Side-chain swaps in a nanobody against a DUF4280 protein

A loop tyrosine near the target's N terminus lay against both CDR1 and CDR2 of the starting nanobody (VHH). The target was a DUF4280 domain-containing protein from Bacillales, possibly a single domain of it. All structures and binding effects described here came from prediction, not from laboratory measurement.

Target sequence: MMLALLQVLAMGLFSPEYSYVVRGATLKCSQGTDPGILNLPWCHGVYSLDKPVMNVADHVPGVNIGCFGFCKAAGGDVCVPQTFSKWTDGKHDVLIDNEHALLSRSQLVCNRSGIITIEKDGQD

Starting binder: QVQLQESGGGLVQAGGSLRLSCAASGSTSGIDDMGWYRQAPGKQREFVAISAGSSRLYAGSVKGRFTISRDNAKNTVYLQMNSLEPEDTAVYYCNVDLKRKDYWGQGTQVTVSA

Predicted complex (target, then binder):
């Protein structure tokens, strides 16, 4: 019974808590040596208090996504993020600039085999 | 399965205030977000505010003037609209996210005269 409940959680019946992600969020890459900061040069016009909210399209290398130091999957070479797909698992009913709002549960795939996650949502 | 009843719209002079309410009834177990969108004549529906857990999000055009609040025991969301401007004139729609599916009210008209 307990194992079945854990498997059901993975199917979404016990959805994990989430929060909205704003400019200045702290990112972690599973293959990186250093944390990253989520950047937003041009705000989308939706705010939590006075902090601009991010969307799932905010994945552009050199604009939204910076370097995570060195990349373990690249044999210790400098991180060059290859984040060409959108963040996953955004908020389906909240559209910011015609894209789903970015959530703390969202993940971003780097083509160098890193998984980028949101460590701090930026709202503190 | 979810029915949304909006109320509180009407005609008000610029600088005035209105309070919108939206009550959800029916199969309401699992409601996540409750919020407000608006649509002015000839424009697309636009985001106004949403209450999701402890988060309250606002469009920049209403930030500081509108306040969203929620009574989870009543499955009711409120929008307090202060310092109303003629540009706030629109049909205001309640939106509820239930089990990752959107439900919409029929809308309530808000008209702000100069």
């Amino acid at each position: 019974m307990m194992l079945a409940l854990l498997q059901v959680l993975a199917m979404g019946l016990f959805s994990p808590e989430y929060s909205y992600v704003v400019r200045g969020a702290t990112l972690k890459c599973s293959q990186g040596t250093d944390p990253g900061i989520l950047n937003l040069p041009w705000c989308h016009g939706v705010y939590s208090l006075d902090k601009p909210v991010m969307n799932v399209a905010d994945h552009v290398p050199g604009v939204n996504i910076g370097c995570f130091g060195f990349c373990k999957a690249a044999g210790g070479d400098v991180c060059v993020p290859q984040t060409f797909s959108k963040w996953t698992d955004g908020k389906h009913d909240v559209l910011i600039d015609n894209e789903h709002a970015l959530l703390s549960r969202s993940q971003l795939v780097c083509n160098r085999s890193g998984i980028i996650t949101i460590e701090k949502d930026g709202q503190d | 399965q979810v029915q949304l009843q909006e109320s509180g719209g009407g005609l008000v002079q610029a600088g005035g205030s209105l309070r919108l309410s939206c009550a959800a009834s029916g199969s309401t177990s699992g409601i996540d977000d409750m919020g407000w969108y608006r649509q002015a004549p000839g424009k697309q529906r636009e985001f106004v505010a949403i209450s999701a857990g402890s988060s309250r999000l606002y469009a920049g055009s209403v930030k500081g003037r509108f306040t969203i609040s929620r009574d989870n025991a009543k499955n009711t969301v409120y929008l307090q609209m202060n310092s109303l401007e003629p540009e706030d004139t629109a049909v205001y729609y309640c939106n509820v996210d239930l089990k990752r599916k959107d439900y919409w009210g029929q809308g309530t008209q808000v008209t702000v005269s100069a």

Residues were numbered sequentially along each chain, not by an antibody scheme. Each step modified the incumbent, the best design up to that point.

Against the starting design, p.Gly53Arg in CDR2 was predicted to give a better binder. Neither glycine nor arginine touched the target steadily. Elsewhere, binder Asp32 lost its salt bridge to target Lys91, and binder Asp33 no longer sat close to the like-charged target Asp93. These shifts did not clearly explain the gain. The variant became the incumbent.

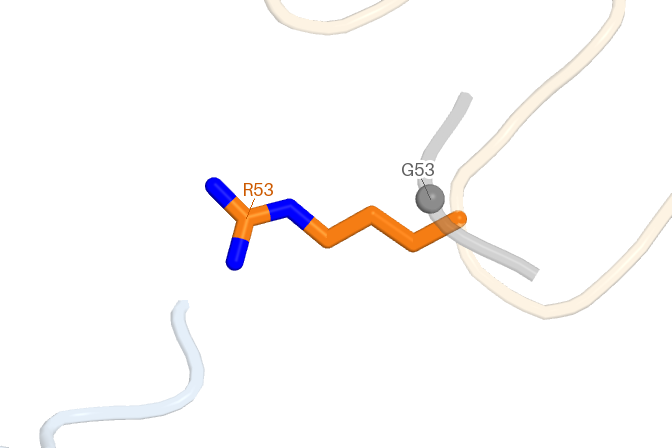
The p.Gly53Arg swap, with no target residue near enough to draw; close-ups show old side chains in gray, new ones in orange and target residues in blue. In every panel, a dashed line is a polar contact in that particular model; a bond that most other predictions lack is treated as absent in the text.

Relative to the incumbent, p.Ser54Lys in CDR2 with p.Asp102Leu in CDR3 made the predicted interaction stronger. Ser54 had only grazed target Ser19, whereas Lys54 formed a salt bridge with target Glu17, as binder Arg53 now did too. Leu102 gave up a hydrogen bond to target His92 but still packed against target Asp93, without the aspartate's repelling charge. Either swap could have improved the charge match, and both were carried forward.

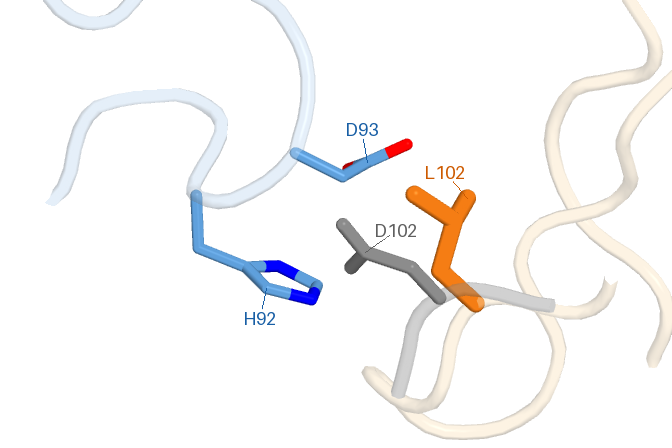
The p.Asp102Leu swap beside target His92 and Asp93.

The variant with p.Arg53Pro and p.Leu102Asp was assessed next, and its modelled binding was weaker than the incumbent's. Proline lost the arginine's packing and salt bridge with target Glu17, while Asp102 put a negative charge back beside target Asp93. Both were plausible costs, and neither swap was kept.

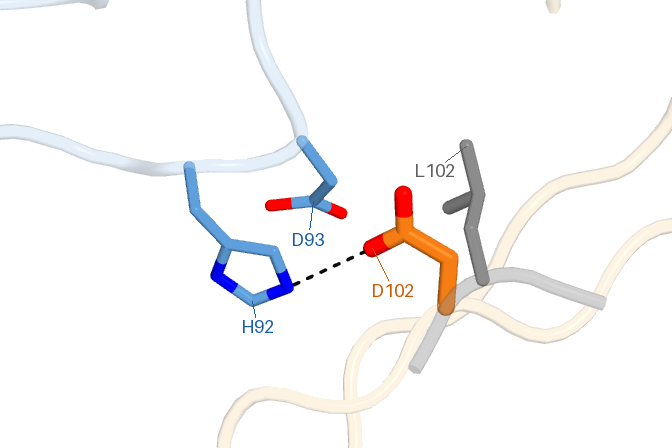
The p.Leu102Asp swap beside target His92 and Asp93.

The CDR2 swap p.Leu57Arg made the predicted hold on the target far looser. Leucine had packed against target Tyr20, Val46 and Val53; with arginine, no reliable binding arrangement emerged. A long, charged side chain probably suited this largely nonpolar patch poorly. Leu57 stayed.

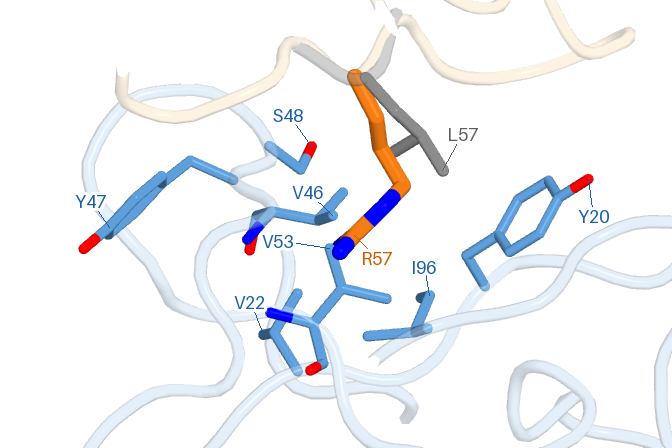
The p.Leu57Arg variant overlaid on the earlier pose, near target Tyr20, Val46, Ser48 and Val53.

Against the incumbent, p.Ser55Phe in CDR2 was predicted to leave a much poorer binder. Serine had lightly brushed target Tyr20, Ser48 and Gln123, and phenylalanine packed against Ser19, Tyr20 and Gln123. However, binder Arg53 shifted its packing from target Glu17 to Tyr18, binder Leu57 left target Val46, and binder Asp33 approached target Asp93. The ring may have forced the loop out of place, and it was discarded.

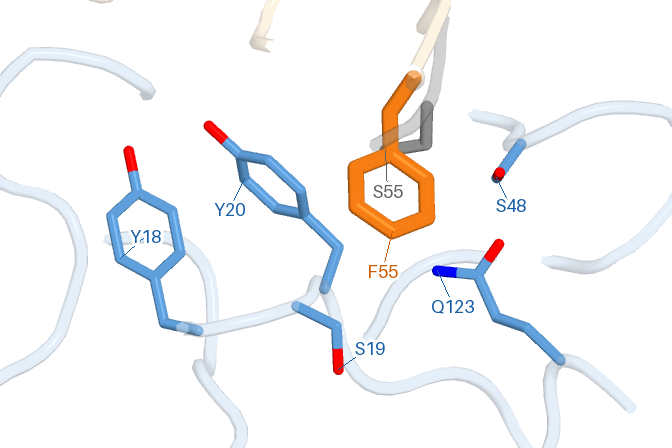
The p.Ser55Phe swap among target Tyr18, Ser19, Tyr20, Ser48 and Gln123.

Together, p.Ile50Leu and p.Ser55Gly in CDR2 strengthened the computed interaction. Ile50 had rested on target Val94, in a strand, whereas Leu50 rested on target Tyr20, against which binder Asp33 now also packed. Gly55 only skimmed target Gln123. Binder Arg53 lost its contacts with target Glu17, and binder Leu57 its contact with target Val46. Closer packing around Tyr20 may have outweighed these losses, although neither swap was tested alone. This variant became the incumbent.

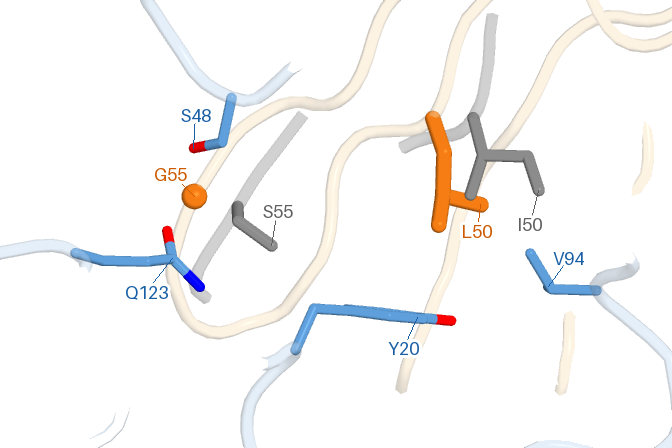
The p.Ile50Leu and p.Ser55Gly swaps with target Tyr20, Ser48, Val94 and Gln123.

For p.Asp33Arg in CDR1 combined with p.Leu57Glu, predicted binding was far weaker than the incumbent's, and the binder could not be placed with confidence. Asp33 had hydrogen-bonded to target Tyr20 and paired with target Lys91, which an arginine would be expected to repel. Glutamate put a charge where Leu57 had packed against target Tyr20 and Ser48. Either could have been responsible, and both were dropped.

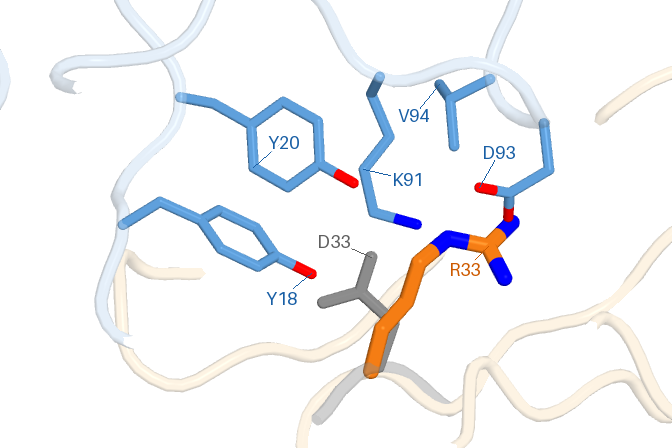
The p.Asp33Arg swap overlaid on the earlier pose, near target Tyr18, Tyr20, Lys91 and Asp93.

With p.Ala52Thr and p.Tyr58Asn in CDR2, the modelled hold was looser. Threonine packed against target Tyr20 as alanine had, and Asn58 preserved the main-chain hydrogen bond to target Tyr47. Binder Asp33, however, lost its salt bridge to target Lys91, and binder Lys54 moved its packing from target Ser19 to Gln123. The branched threonine may have nudged the interface, but its effect was not isolated. The incumbent remained.

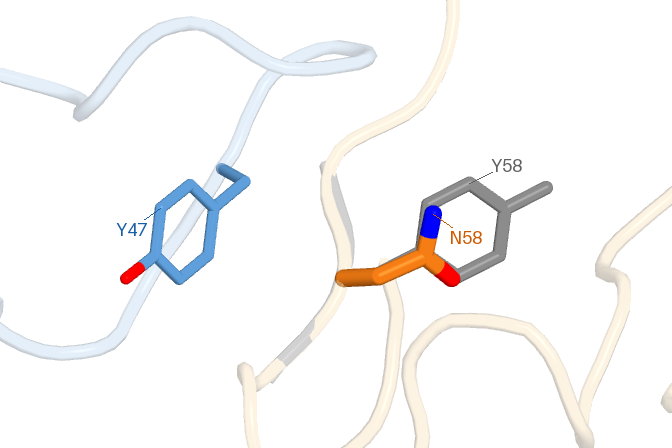
The p.Tyr58Asn swap beside target Tyr47.

The single swap p.Ala52Asp was predicted to leave a far poorer binder. Aspartate still lay against target Tyr20, but binder Asp33 lost its packing there, and binder Lys54 lost the salt bridges it made in the incumbent with target Asp121 and Asp124. Smaller gains elsewhere did not compensate. As with threonine, the result suggested little tolerance for a larger, more polar group against the ring. Ala52 was retained.

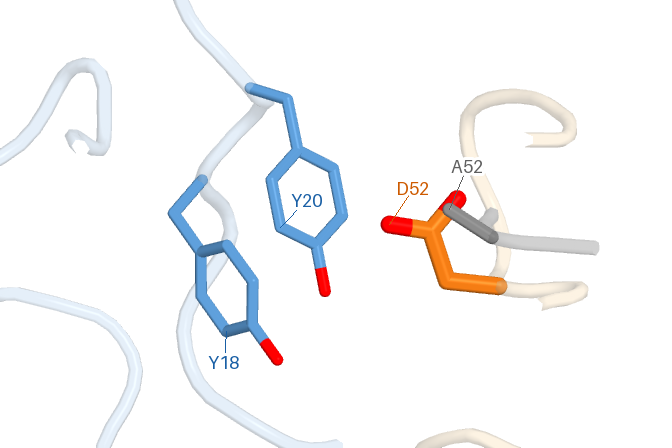
The p.Ala52Asp swap beside target Tyr18 and Tyr20.

Relative to the incumbent, p.Leu50Ala with p.Leu57Gly made the predicted interaction much weaker, and no dependable complex was obtained. Both leucines had packed against target Tyr20, so shortening them together presumably stripped away much of its nonpolar cover. The pair was rejected.

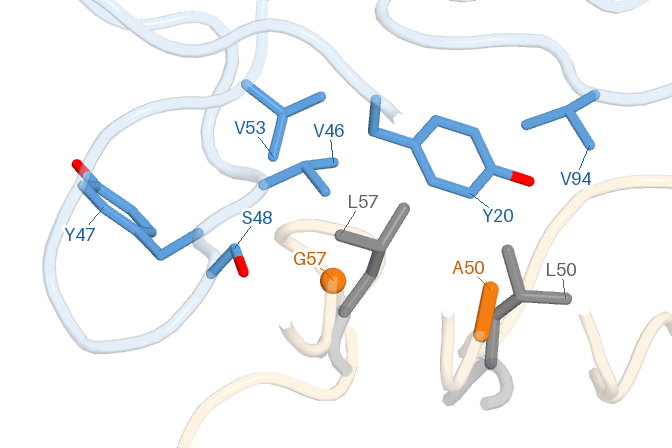
The p.Leu50Ala and p.Leu57Gly variant overlaid on the earlier pose, near target Tyr20, Val46, Ser48 and Val94.

The variant carrying p.Leu57Phe and the CDR3 swap p.Arg100Met showed weaker computed binding than the incumbent. Phenylalanine kept the leucine's contacts with target Tyr20 and Ser48 and also reached Val53 and Gln123. Methionine removed a positive charge near target Arg105 and made no steady contact. These apparently favorable changes did not explain the decline, and neither swap was adopted.

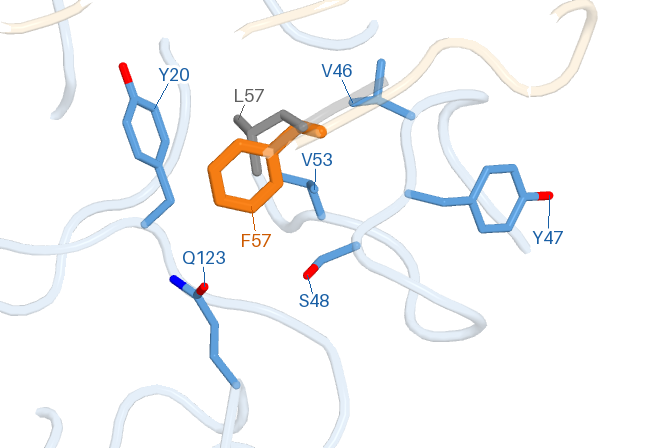
The p.Leu57Phe swap near target Tyr20, Ser48, Val53 and Gln123.

The CDR2 swaps p.Arg56Asn and p.Leu57Trp loosened the predicted hold greatly, leaving the binder's position uncertain. Arg56 had only brushed target Tyr47, Ser48 and Leu49, whereas Leu57 had packed against Tyr20 and Ser48. An oversized tryptophan was therefore the likelier cause, though this was not tested separately. The incumbent was unchanged.

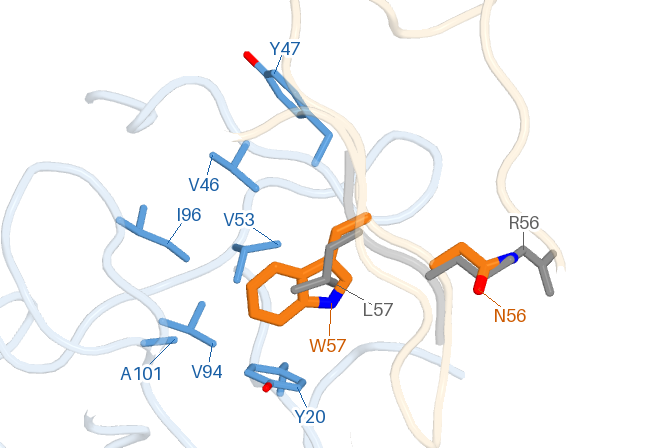
The p.Arg56Asn and p.Leu57Trp variant overlaid on the earlier pose, near target Tyr20, Val46, Tyr47 and Val53.

Against the incumbent, p.Leu50Arg with the CDR3 swap p.Asp97Ile was expected to give a much poorer binder. Arg50 kept the contact with target Tyr20 and reached Val94, but brought a charge into nonpolar surroundings. Ile97 packed against target Asp93, giving up the aspartate's hydrogen bond to target Tyr18 and salt bridge to target Lys91. Binder Asp33 also lost its bridge to Lys91, although binder Asp32 gained one. Neither swap was kept.

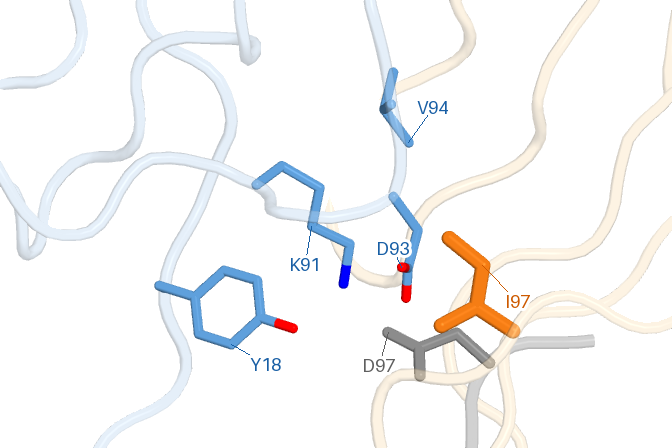
The p.Asp97Ile swap among target Tyr18, Lys91, Asp93 and Val94.

On its own, p.Asp97Asn made the modelled interaction neither clearly stronger nor weaker. Asparagine lost the links to target Tyr18 and Lys91, but replaced repulsion from target Asp93 with a hydrogen bond, and binder Asp32 bonded to Tyr18 instead. These effects may have cancelled, which pointed toward Arg50 as the larger cost in the previous step. Asp97 stayed.

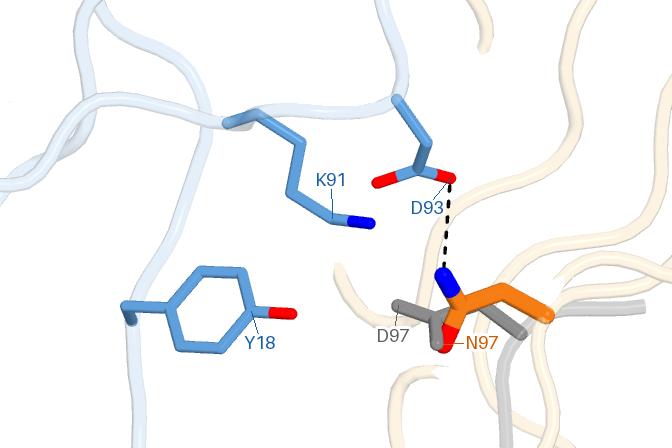
The p.Asp97Asn swap near target Tyr18, Lys91 and Asp93.

For p.Ala59Ser in CDR2, predicted binding was on par with the incumbent's. Both small side chains made only glancing contact with target Gly45, and the added hydroxyl found no partner on the target. The swap was not carried forward.

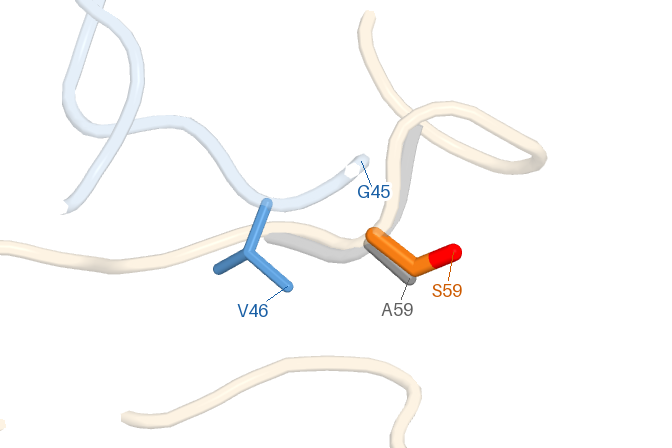
The p.Ala59Ser swap beside target Gly45 and Val46.

With p.Asp97Tyr, the computed hold was about as tight as before. Tyrosine packed against target Lys91 and Asp93 in place of the aspartate's mixed attraction and repulsion, and binder Arg100 no longer lay close to target Arg105. Position 97 thus appeared not to require a charge. The incumbent was retained.

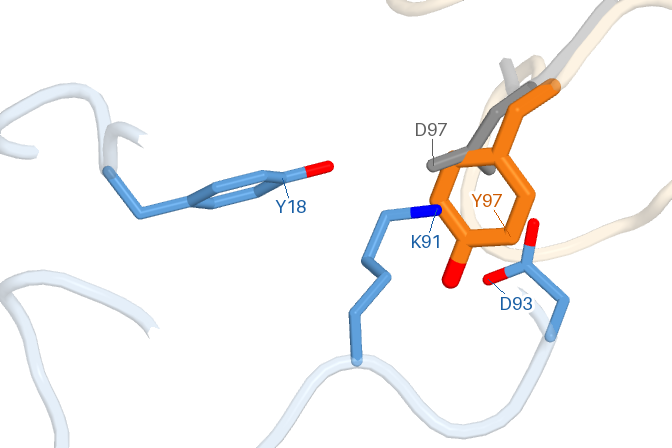
The p.Asp97Tyr swap near target Tyr18, Lys91 and Asp93.

The swap p.Arg100His was predicted to leave binding essentially unchanged. Histidine removed the like-charge pairing with target Arg105 but made no steady contact, suggesting that this repulsion had cost little. It also made Phe57 the likelier, though unproven, cause of the earlier decline with Met100. The swap was not adopted.

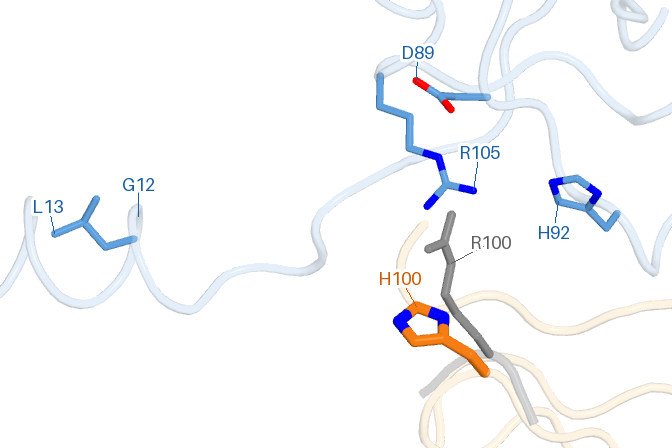
The p.Arg100His swap near target Asp89, His92 and Arg105.

The best design overall came from the sixth step and carried p.Ile50Leu, p.Gly53Arg, p.Ser54Lys, p.Ser55Gly and p.Asp102Leu. It was predicted to bind far better than the starting design, with a confidently modelled interface.

Final binder: QVQLQESGGGLVQAGGSLRLSCAASGSTSGIDDMGWYRQAPGKQREFVALSARKGRLYAGSVKGRFTISRDNAKNTVYLQMNSLEPEDTAVYYCNVDLKRKLYWGQGTQVTVSA

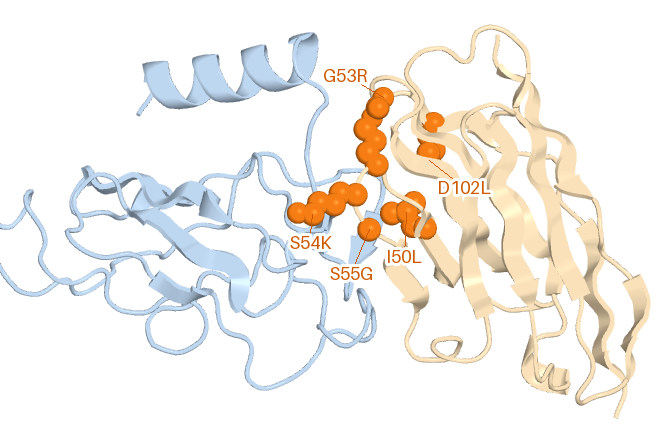
The final complex, with the target in pale blue, the binder in pale orange and side chains that differ from the start as orange spheres.

The predictions favored a snug, mostly nonpolar cover for target Tyr20: leucines at binder positions 50 and 57, alanine at 52, and a small residue at 55. Around it, they favored Asp33 facing target Tyr20 and Lys91, Lys54 near target Asp121 and Asp124, and uncharged Leu102 against target Asp93, although these were never varied alone. Arg53 helped on introduction but had no steady contact in the final model. Hydrogen bonds from binder Tyr37, Tyr58 and Gly60 to the target backbone completed the interface, along with framework Phe47 against target Val46 and Lys63 paired with target Asp50. Binder positions 59, 97 and 100 tolerated the single swaps tried. The predictions argued against charge at binder positions 50, 52 and 57, aromatic bulk at 55 or 57, and shortening both leucines beside target Tyr20.